# Swapping side chains on a nanobody against a crystallin-related protein

The starting design is a 113-residue nanobody (VHH), modelled against a beta/gamma crystallin-related protein from Prosthecobacter sp. All structures and outcomes here come from computation, not measurement.

Target sequence, possibly one domain of the protein: MKLHHTLLLTLFGLLTLASCSGHLPNTSPAYYNPNCYANIYEDSDLHGEVVQIQGPASFSSLKHLKGRDWDSMISSIQTGPGCWLVLYKDKDFKDTSMVIGPNTTTAKLGEMDDEVESIKVFDRLP

Starting design: QVQLQESGGGLVQPGGSLRLSCAASGTIFSFNAMGWYRQAPGKERELVASINGDGSTYYAESVEGRFTISRDNVKNTLYLQMNSLKPEDTAMYYCRDFNKQSWGQGTQVTVSS

Predicted structure:
Amino acid sequence: MKLHHTLLLTLFGLLTLASCSGHLPNTSPAYYNPNCYANIYEDSDLHGEVVQIQGPASFSSLKHLKGRDWDSMISSIQTGPGCWLVLYKDKDFKDTSMVIGPNTTTAKLGEMDDEVESIKVFDRLP
Amino acid sequence: QVQLQESGGGLVQPGGSLRLSCAASGTIFSFNAMGWYRQAPGKERELVASINGDGSTYYAESVEGRFTISRDNVKNTLYLQMNSLKPEDTAMYYCRDFNKQSWGQGTQVTVSS
């Protein structure tokens, strides 16, 4: 006697398991956007140690960025063609903020010099 | 919570001018990066202009030379002066505080003959 009725459960609601507060599902943080990067520099005028950060990403603290402590150390920035930064003076995106647009060399951060403690990196500002 | 109240929109002929205002409450306005966004029907919201606490600004290419963003830190008010308006500038305009995620209600700008 053969059972020919296999119940095909098309209940793959796995897409609904993604929780994202925007358009995109909350999966790994990355699609890769090669244009969404910024170089952050320890010294003014693009001098000193440099590290590249990529977006979209949020860094609520810079204490452990790319294996180093960058808290309150940033003095200059260079943004890629598809990169927006919002810099914050305090951790968790608080206090004084500064927006830097794409393709921008910010050789001096002024009042934000050695004050940046958190960053949001966007390939498109929402 | 910060609340943002946009005003100053209206109907204007091509080549005309409008000044938008955004009153902010419940925040330290003078330190926050602020901006104006717009959304035309069926389009995504786009950044038009922004201003940082140090007064440095950004303008979208489509509005540079025609629009001027400014702020009054005594009145906690953000402004957008819009000159030489074009039909393509027709949109709902929104004020943004980059330290917050909420949006205001917007003010409609309609440029038509």

Numbering runs sequentially along each chain, not by an antibody scheme. Residues belong to the binder unless marked as the target's.

The nanobody sits along the target's segment from D95 to V99. In CDR1, F31 rests on target T96, and the backbones of F31 and A33 both hydrogen-bond to target S97. In CDR2, N52 lies against target M98 and bonds to the backbone of target V99, while Y58 joins framework L47 on target W84.

In CDR3, F98 covers target V86 and V99 and bonds through its backbone to target Y88. N99 leans on that tyrosine and bonds to target S97 and the backbone of target D95. Framework Y37 meets target L125 and P126, and both Y37 and R96 bond to that proline's backbone. This is the first working design.

## Step 1: F31H/D54I/S56N

Is this variant predicted to be a stronger binder than the working design, or a weaker one?

Prediction: A weaker one, so the swaps are dropped.

The variant has no reliable placement on the target. Beforehand, F31 contacts target T96 and S97, D54 grazes target M98, and S56 makes no lasting contact. Putting a polar histidine at the most engaged of these positions may be the cost, but the three effects cannot be separated.

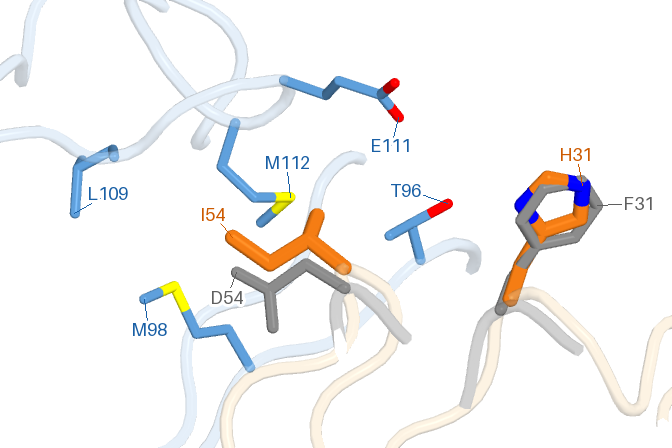
F31H and D54I near target T96, M98 and E111, with old side chains gray, new ones orange and target residues blue. The close-ups each come from a single predicted structure, whose polar contacts are dashed; the text follows the consensus of the predictions, so the two can differ.

## Step 2: Y58N

Is the Y58N variant expected to lose affinity for the target?

Prediction: Yes, affinity is lost, and Y58 stays.

The tyrosine lies against target W84, and with asparagine the model finds no convincing pose. A smaller side chain offers the tryptophan less surface, which may matter in this particular sequence background.

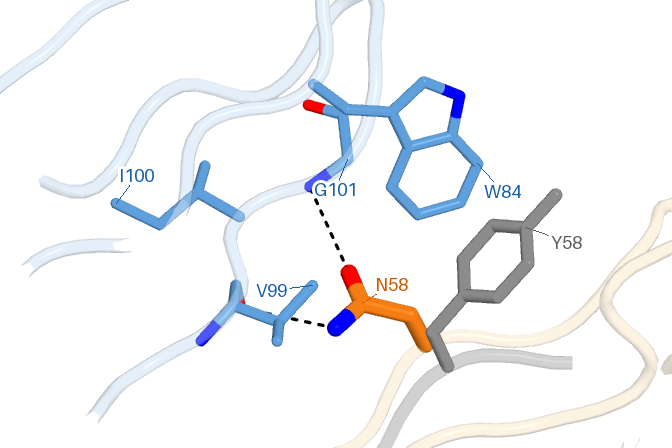
Y58N beside target W84, V99 and G101.

## Step 3: N32S/A33V/R96H

Does N32S/A33V/R96H disrupt the modelled association with the target?

Prediction: Yes, severely, and the working design is unchanged.

N32 only brushes target D95 and S97, but A33 sits directly against target S97 and V99, where a branched valine could crowd the backbone hydrogen bond. R96H also removes the arginine that bonds to target P126. No dependable pose remains to show which matters more.

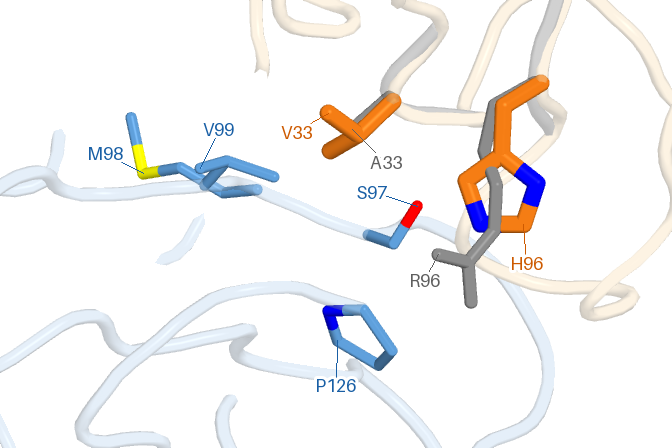
A33V and R96H laid onto the earlier design's pose, near target S97, V99 and P126.

## Step 4: F31T/G53P/Q101M

Does F31T/G53P/Q101M confer improved predicted recognition of the target?

Prediction: Yes, recognition improves, and all three swaps enter the working design.

T31 keeps the contact with target T96 and the backbone bond to target S97, so neither needs an aromatic ring. P53 lightly touches both residues, where glycine reached only target S97. M101 skims target K120, as glutamine did. The contacts change too little to explain the gain. Proline may stiffen CDR2 usefully, but no swap can be credited alone.

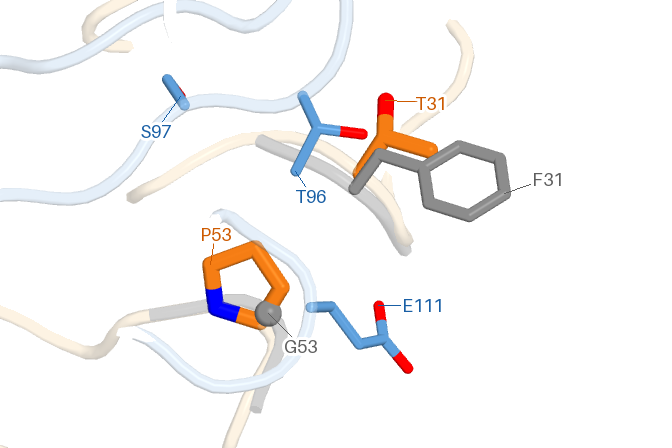
F31T and G53P beside target T96, S97 and E111.

## Step 5: A33F/N99T

Does A33F/N99T make the nanobody bind better in the model?

Prediction: No, it binds far worse, and both swaps are discarded.

A33 now nestles against target S97 and M98, probably leaving little room for a phenyl ring. Threonine at 99 lacks the amide of asparagine and may not reach both target D95 and S97. Either could account for the loss of a credible pose.

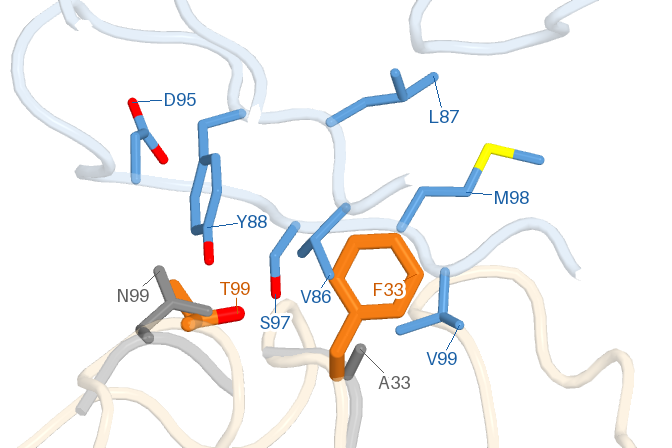
A33F and N99T laid onto the earlier design's pose, near target Y88, D95, S97 and M98.

## Step 6: N52I/N99M

Which better describes the predicted N52I/N99M variant: a stronger binder than the working design, or a weaker one?

Prediction: A much weaker one, so both asparagines stay.

N52 bonds to the backbone of target V99, and N99 to target D95 and S97. Isoleucine and methionine side chains cannot replace those bonds and could leave the target's polar groups buried without partners. The complex becomes uncertain, with the blame unassigned.

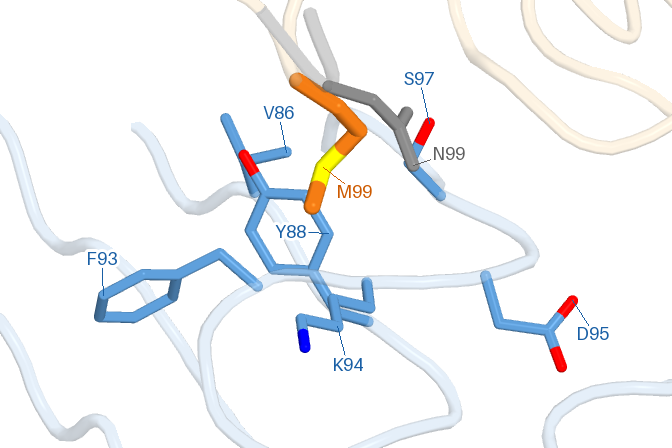
N99M laid onto the earlier design's pose, near target Y88, D95 and S97.

## Step 7: N52R/F98L

Does the N52R/F98L variant lose computed affinity?

Prediction: Yes, a great deal, and the pair is rejected.

Arginine brings length and charge to the spot where N52 fits against target M98 and V99. Leucine remains hydrophobic but lacks the flat ring that F98 spreads over target V86, V99 and L125. Both are plausible reasons why the variant fails to settle on the target.

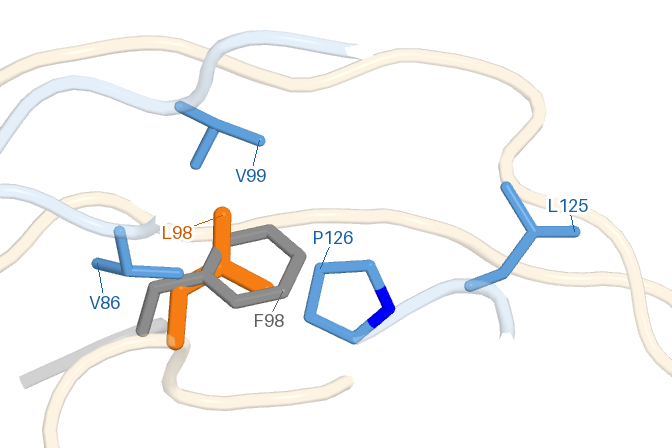
F98L near target V86, V99, L125 and P126.

## Step 8: P53K/Y58W/F98M

Is P53K/Y58W/F98M predicted to disrupt association?

Prediction: Yes, association is badly disrupted, and nothing is carried forward.

The swaps remove proline's restraint near target T96 and S97, enlarge the ring against target W84, and put a flexible chain on the target's V86 and V99. Methionine may cover those valines less well than phenylalanine, though without a trustworthy pose that remains a guess.

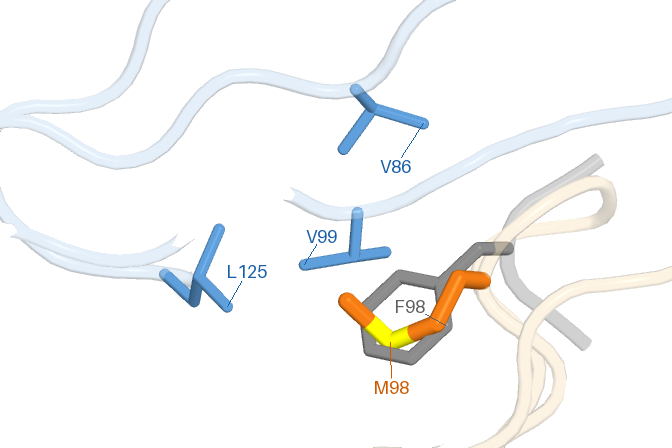
F98M near target V86, V99 and L125.

## Step 9: I28T/Y58N

Is I28T/Y58N expected to improve recognition of the target?

Prediction: Yes, recognition improves, and both swaps join the working design.

Position 28 in CDR1 has no persistent target contact before or after. N58 keeps tyrosine's contact with target W84 and adds a hydrogen bond to the backbone of target G101, a plausible source of the gain.

Y58N alone is unfavorable in step 2. Here it comes with I28T and follows the step 4 swaps, so its value appears to depend on the surrounding sequence.

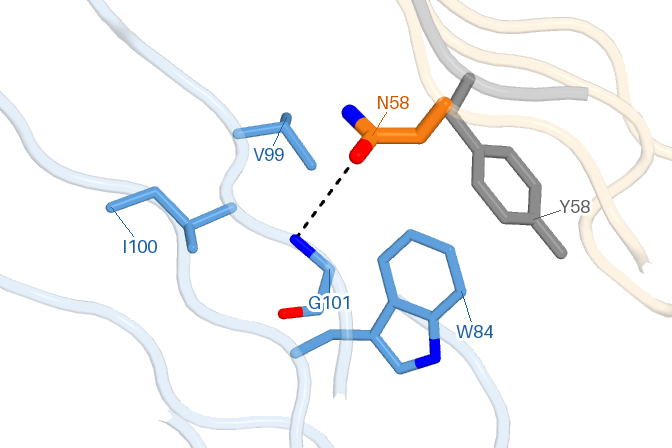
Y58N with target W84, I100 and G101.

## Step 10: A33M/F98G

Does predicted binding go up with A33M/F98G?

Prediction: No, it falls sharply, and the working design stands.

Methionine adds bulk where A33 approaches target S97 and M98. Glycine removes the whole side chain covering target V86, V99 and P126, and may loosen the backbone that bonds to target Y88. Crowding at one site and a gap at the other could each explain why no clear pose emerges.

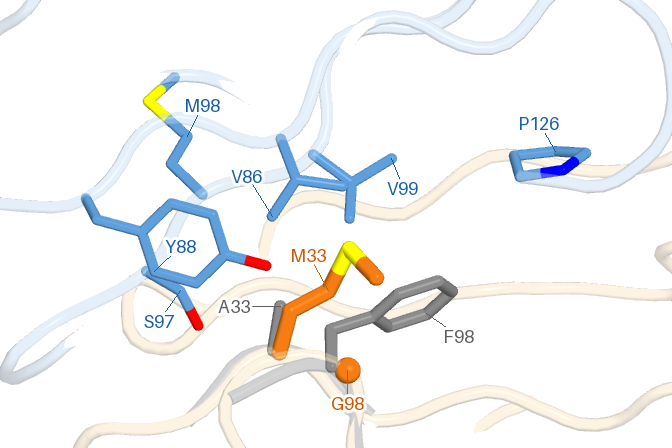
A33M and F98G laid onto the earlier design's pose, near target V86, Y88, S97 and V99.

## Step 11: A33M/S50D/F98L

Is this variant modelled as a stronger or a weaker binder than the working design?

Prediction: A far weaker one, so the swaps are set aside.

Retaining a hydrophobic side chain at 98 is not enough alongside the other changes, and the placement is again unreliable. M33 may still crowd target S97. In CDR2, S50 just reaches target V99, and aspartate would put a charge beside that nonpolar residue.

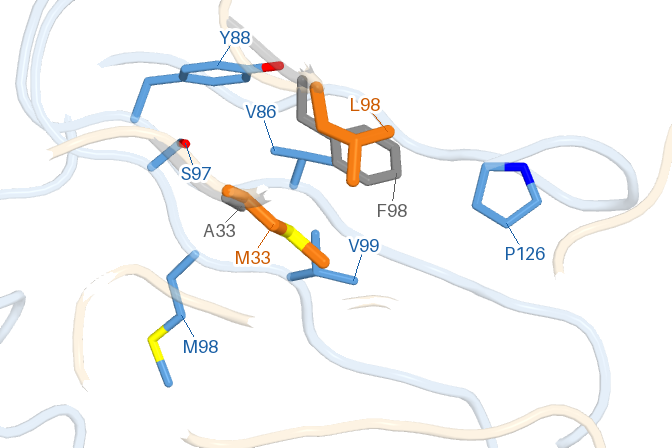
A33M and F98L laid onto the earlier design's pose, near target V86, S97, M98 and V99.

## Step 12: N32L/S50R/F98H

Is affinity expected to be lost with N32L/S50R/F98H?

Prediction: Yes, the loss is large, and none of the swaps is kept.

Leucine replaces a polar residue near target D95 and S97, while arginine introduces a long, charged chain near target V99. Histidine preserves a ring at 98, but a smaller, more polar one that probably suits the target's valines less. The model yields no firm pose to distinguish these effects.

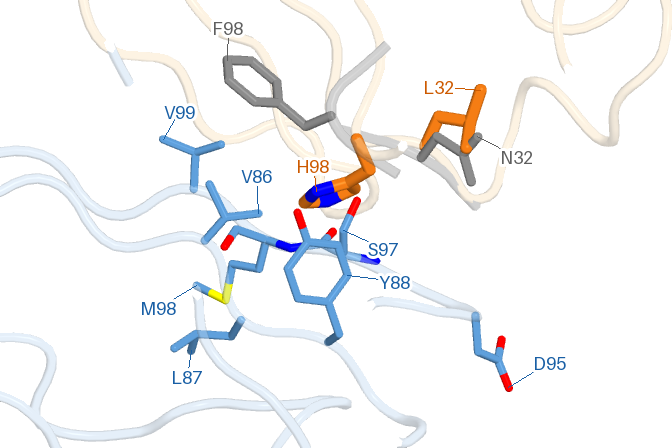
F98H and N32L laid onto the earlier design's pose, near target V86, Y88, D95 and V99.

## Step 13: Y59W

Does Y59W disrupt the computed association?

Prediction: No, association is essentially unaffected, and Y59 stays.

Neither aromatic residue at this CDR2 position engages the target consistently, which probably explains the tolerance. Elsewhere R96 gains a packing contact with target P126, without a clear benefit.

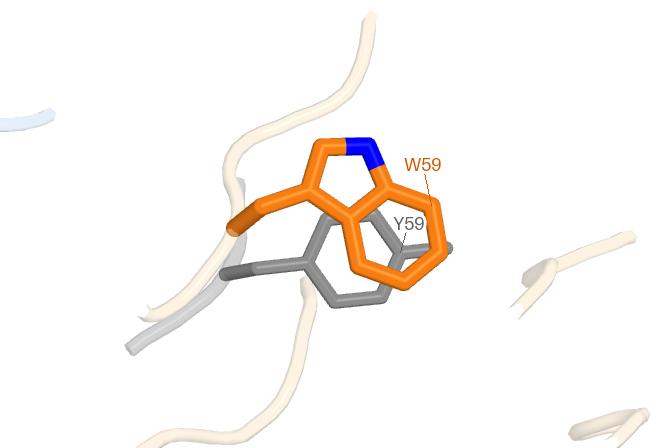
Y59W, with no target residue close enough to be drawn.

## Step 14: P53A

Does P53A confer better recognition in the model?

Prediction: No, recognition worsens, so proline is retained.

Alanine keeps the light contacts with target T96 and S97 and also grazes target E111, while Y37 loses its packing against target P126. Since the local contacts survive, proline's contribution may lie in holding the loop's shape. This single swap supports P53 as a useful part of step 4.

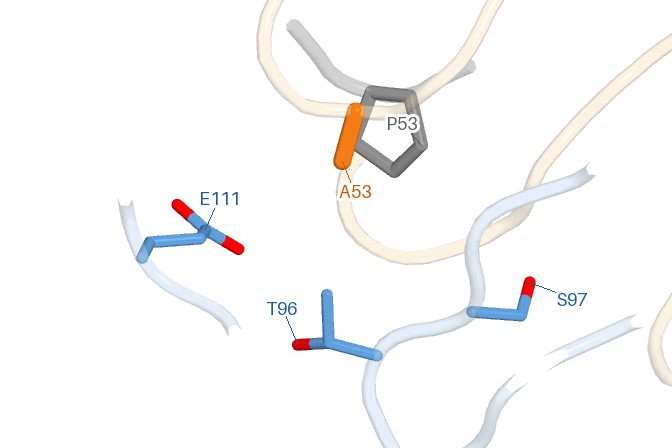
P53A beside target T96, S97 and E111.

## Step 15: A33H

Is A33H predicted to make the nanobody bind better?

Prediction: No, it binds much worse, and alanine stays.

This swap isolates position 33, and it is enough to leave the pose unresolved. Alanine's methyl group fits against target S97 and M98 while its backbone bonds to target S97. A larger side chain probably forces the chains apart, which also fits the variants carrying valine, phenylalanine or methionine here.

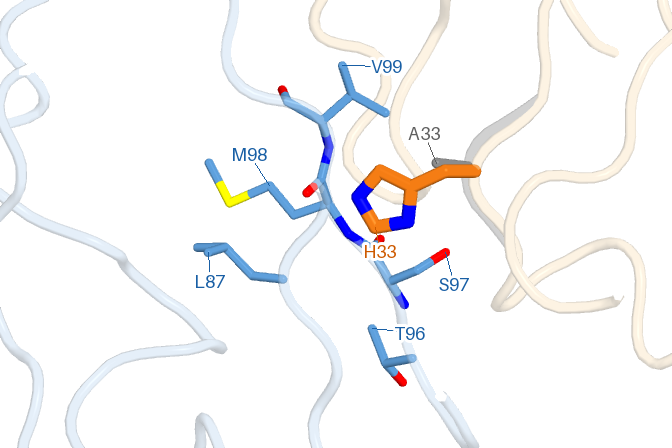
A33H laid onto the earlier design's pose, near target S97, M98 and V99.

## Step 16: N52M/P53N

Should the N52M/P53N variant be expected to bind more strongly or more weakly than the working design?

Prediction: Much more weakly, and both swaps are dropped.

Methionine cannot reproduce the side-chain bond from N52 to the backbone of target V99, and asparagine gives up proline's rigidity near target T96 and S97. CDR2 may thus lose both an anchor and its shape, though no secure pose is available to check this.

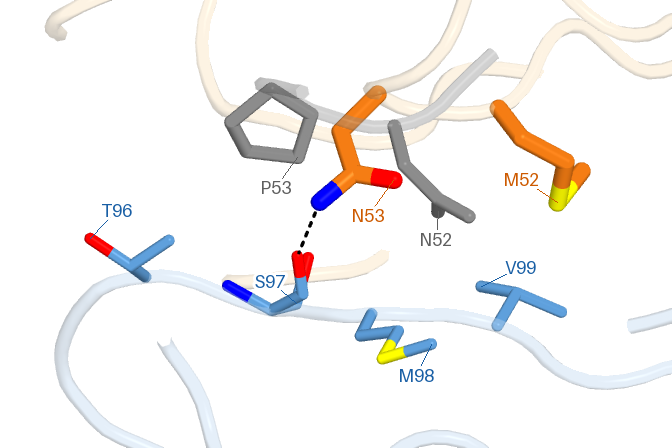
N52M and P53N near target T96, S97, M98 and V99.

## Step 17: N52Y/N99Y

Does the N52Y/N99Y variant lose predicted affinity?

Prediction: Yes, heavily, and the working design is unchanged.

Tyrosine can form hydrogen bonds, but its hydroxyl sits much farther out than asparagine's amide. The bonds to target V99, D95 and S97 probably need a short side chain as well as a polar one. The variant has no well-defined pose, and the two positions cannot be judged separately.

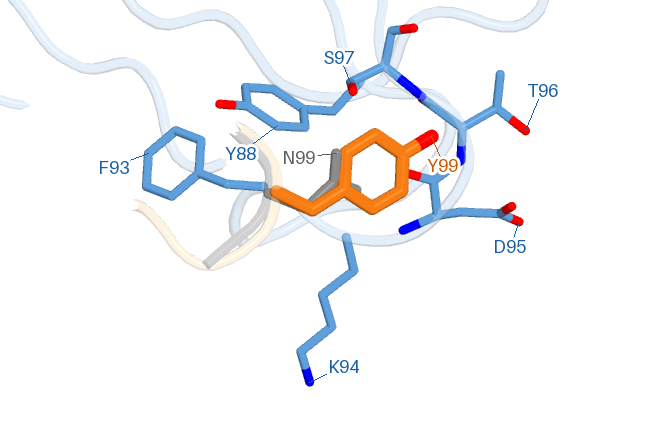
N99Y laid onto the earlier design's pose, near target Y88, D95 and S97.

## Step 18: T31V

Does T31V disrupt association in the model?

Prediction: Yes, association is weakened, so T31 stays.

Valine has nearly the same shape as threonine, with a methyl replacing the hydroxyl. It keeps the backbone bond to target S97 but loses contact with target T96. Farther away, L47 gains contact with target F122, while R96 loses its bond to target P126 and comes near the like charge of target K120. A small shift of the whole binder may be responsible.

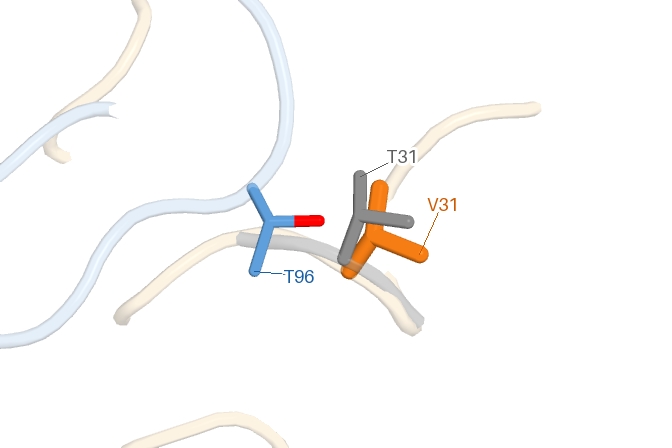
T31V beside target T96.

## Step 19: R96F

Does R96F confer improved predicted recognition?

Prediction: Yes, recognition improves greatly, and the swap is carried forward.

Arginine's hydrogen bond to the backbone of target P126 gives way to phenylalanine lying against that proline, while F98 loses its own contact with it. Aromatic rings pair well with proline, and removing a positive charge in the neighborhood of target K120 may also help. Either could outweigh the lost bond.

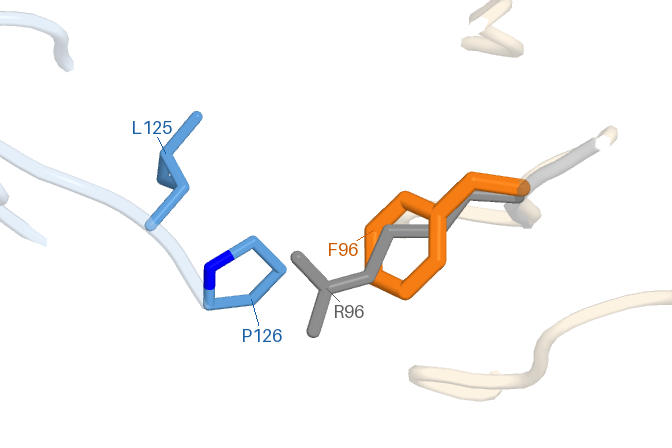
R96F beside target L125 and P126.

## What this target wants from a binder

The best design overall is that of step 19, which carries I28T/F31T/G53P/Y58N/R96F/Q101M. Its interface is modelled with confidence, and it is predicted to bind far better than the starting design.

Final design: QVQLQESGGGLVQPGGSLRLSCAASGTTFSTNAMGWYRQAPGKERELVASINPDGSTNYAESVEGRFTISRDNVKNTLYLQMNSLKPEDTAMYYCFDFNKMSWGQGTQVTVSS

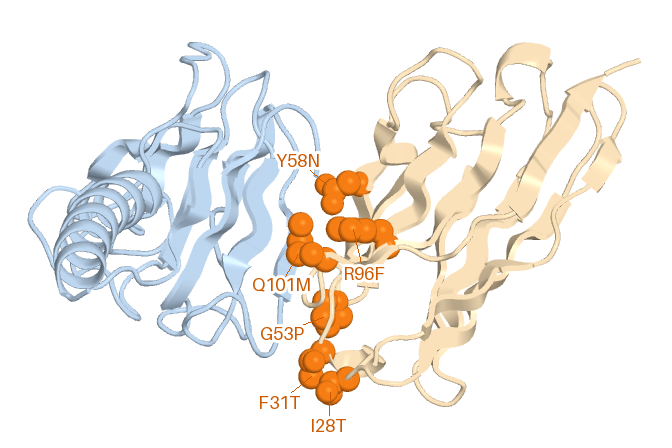
The whole final complex, with the target pale blue, the binder pale orange and side chains that differ from the start as orange spheres.

Along the target's D95 to V99 segment, the predictions favor compact residues and close hydrogen bonding. That means threonine over valine at 31, a small alanine at 33, and proline over alanine at 53. They also favor keeping N52 and N99 for their short polar side chains, although these are only ever replaced together with other residues.

On the nonpolar surface, the predictions favor aromatic rings. F98 covers target V86 and V99, and every variant replacing it fares far worse, though always with other swaps present. F96 gives the clearest single gain, joining Y37, M101 and W103 around target P126. That proline ends the sequence shown, so its surroundings could differ in a longer protein. At target W84, the favored pairing is L47 with N58, which also bonds to target G101 but is favorable only alongside other swaps.

The predictions argue against bulk at 33, large or hydrophobic replacements for N52 and N99, and smaller or more polar residues at 98. They also disfavor keeping arginine at 96, where phenylalanine can lie against the target's proline.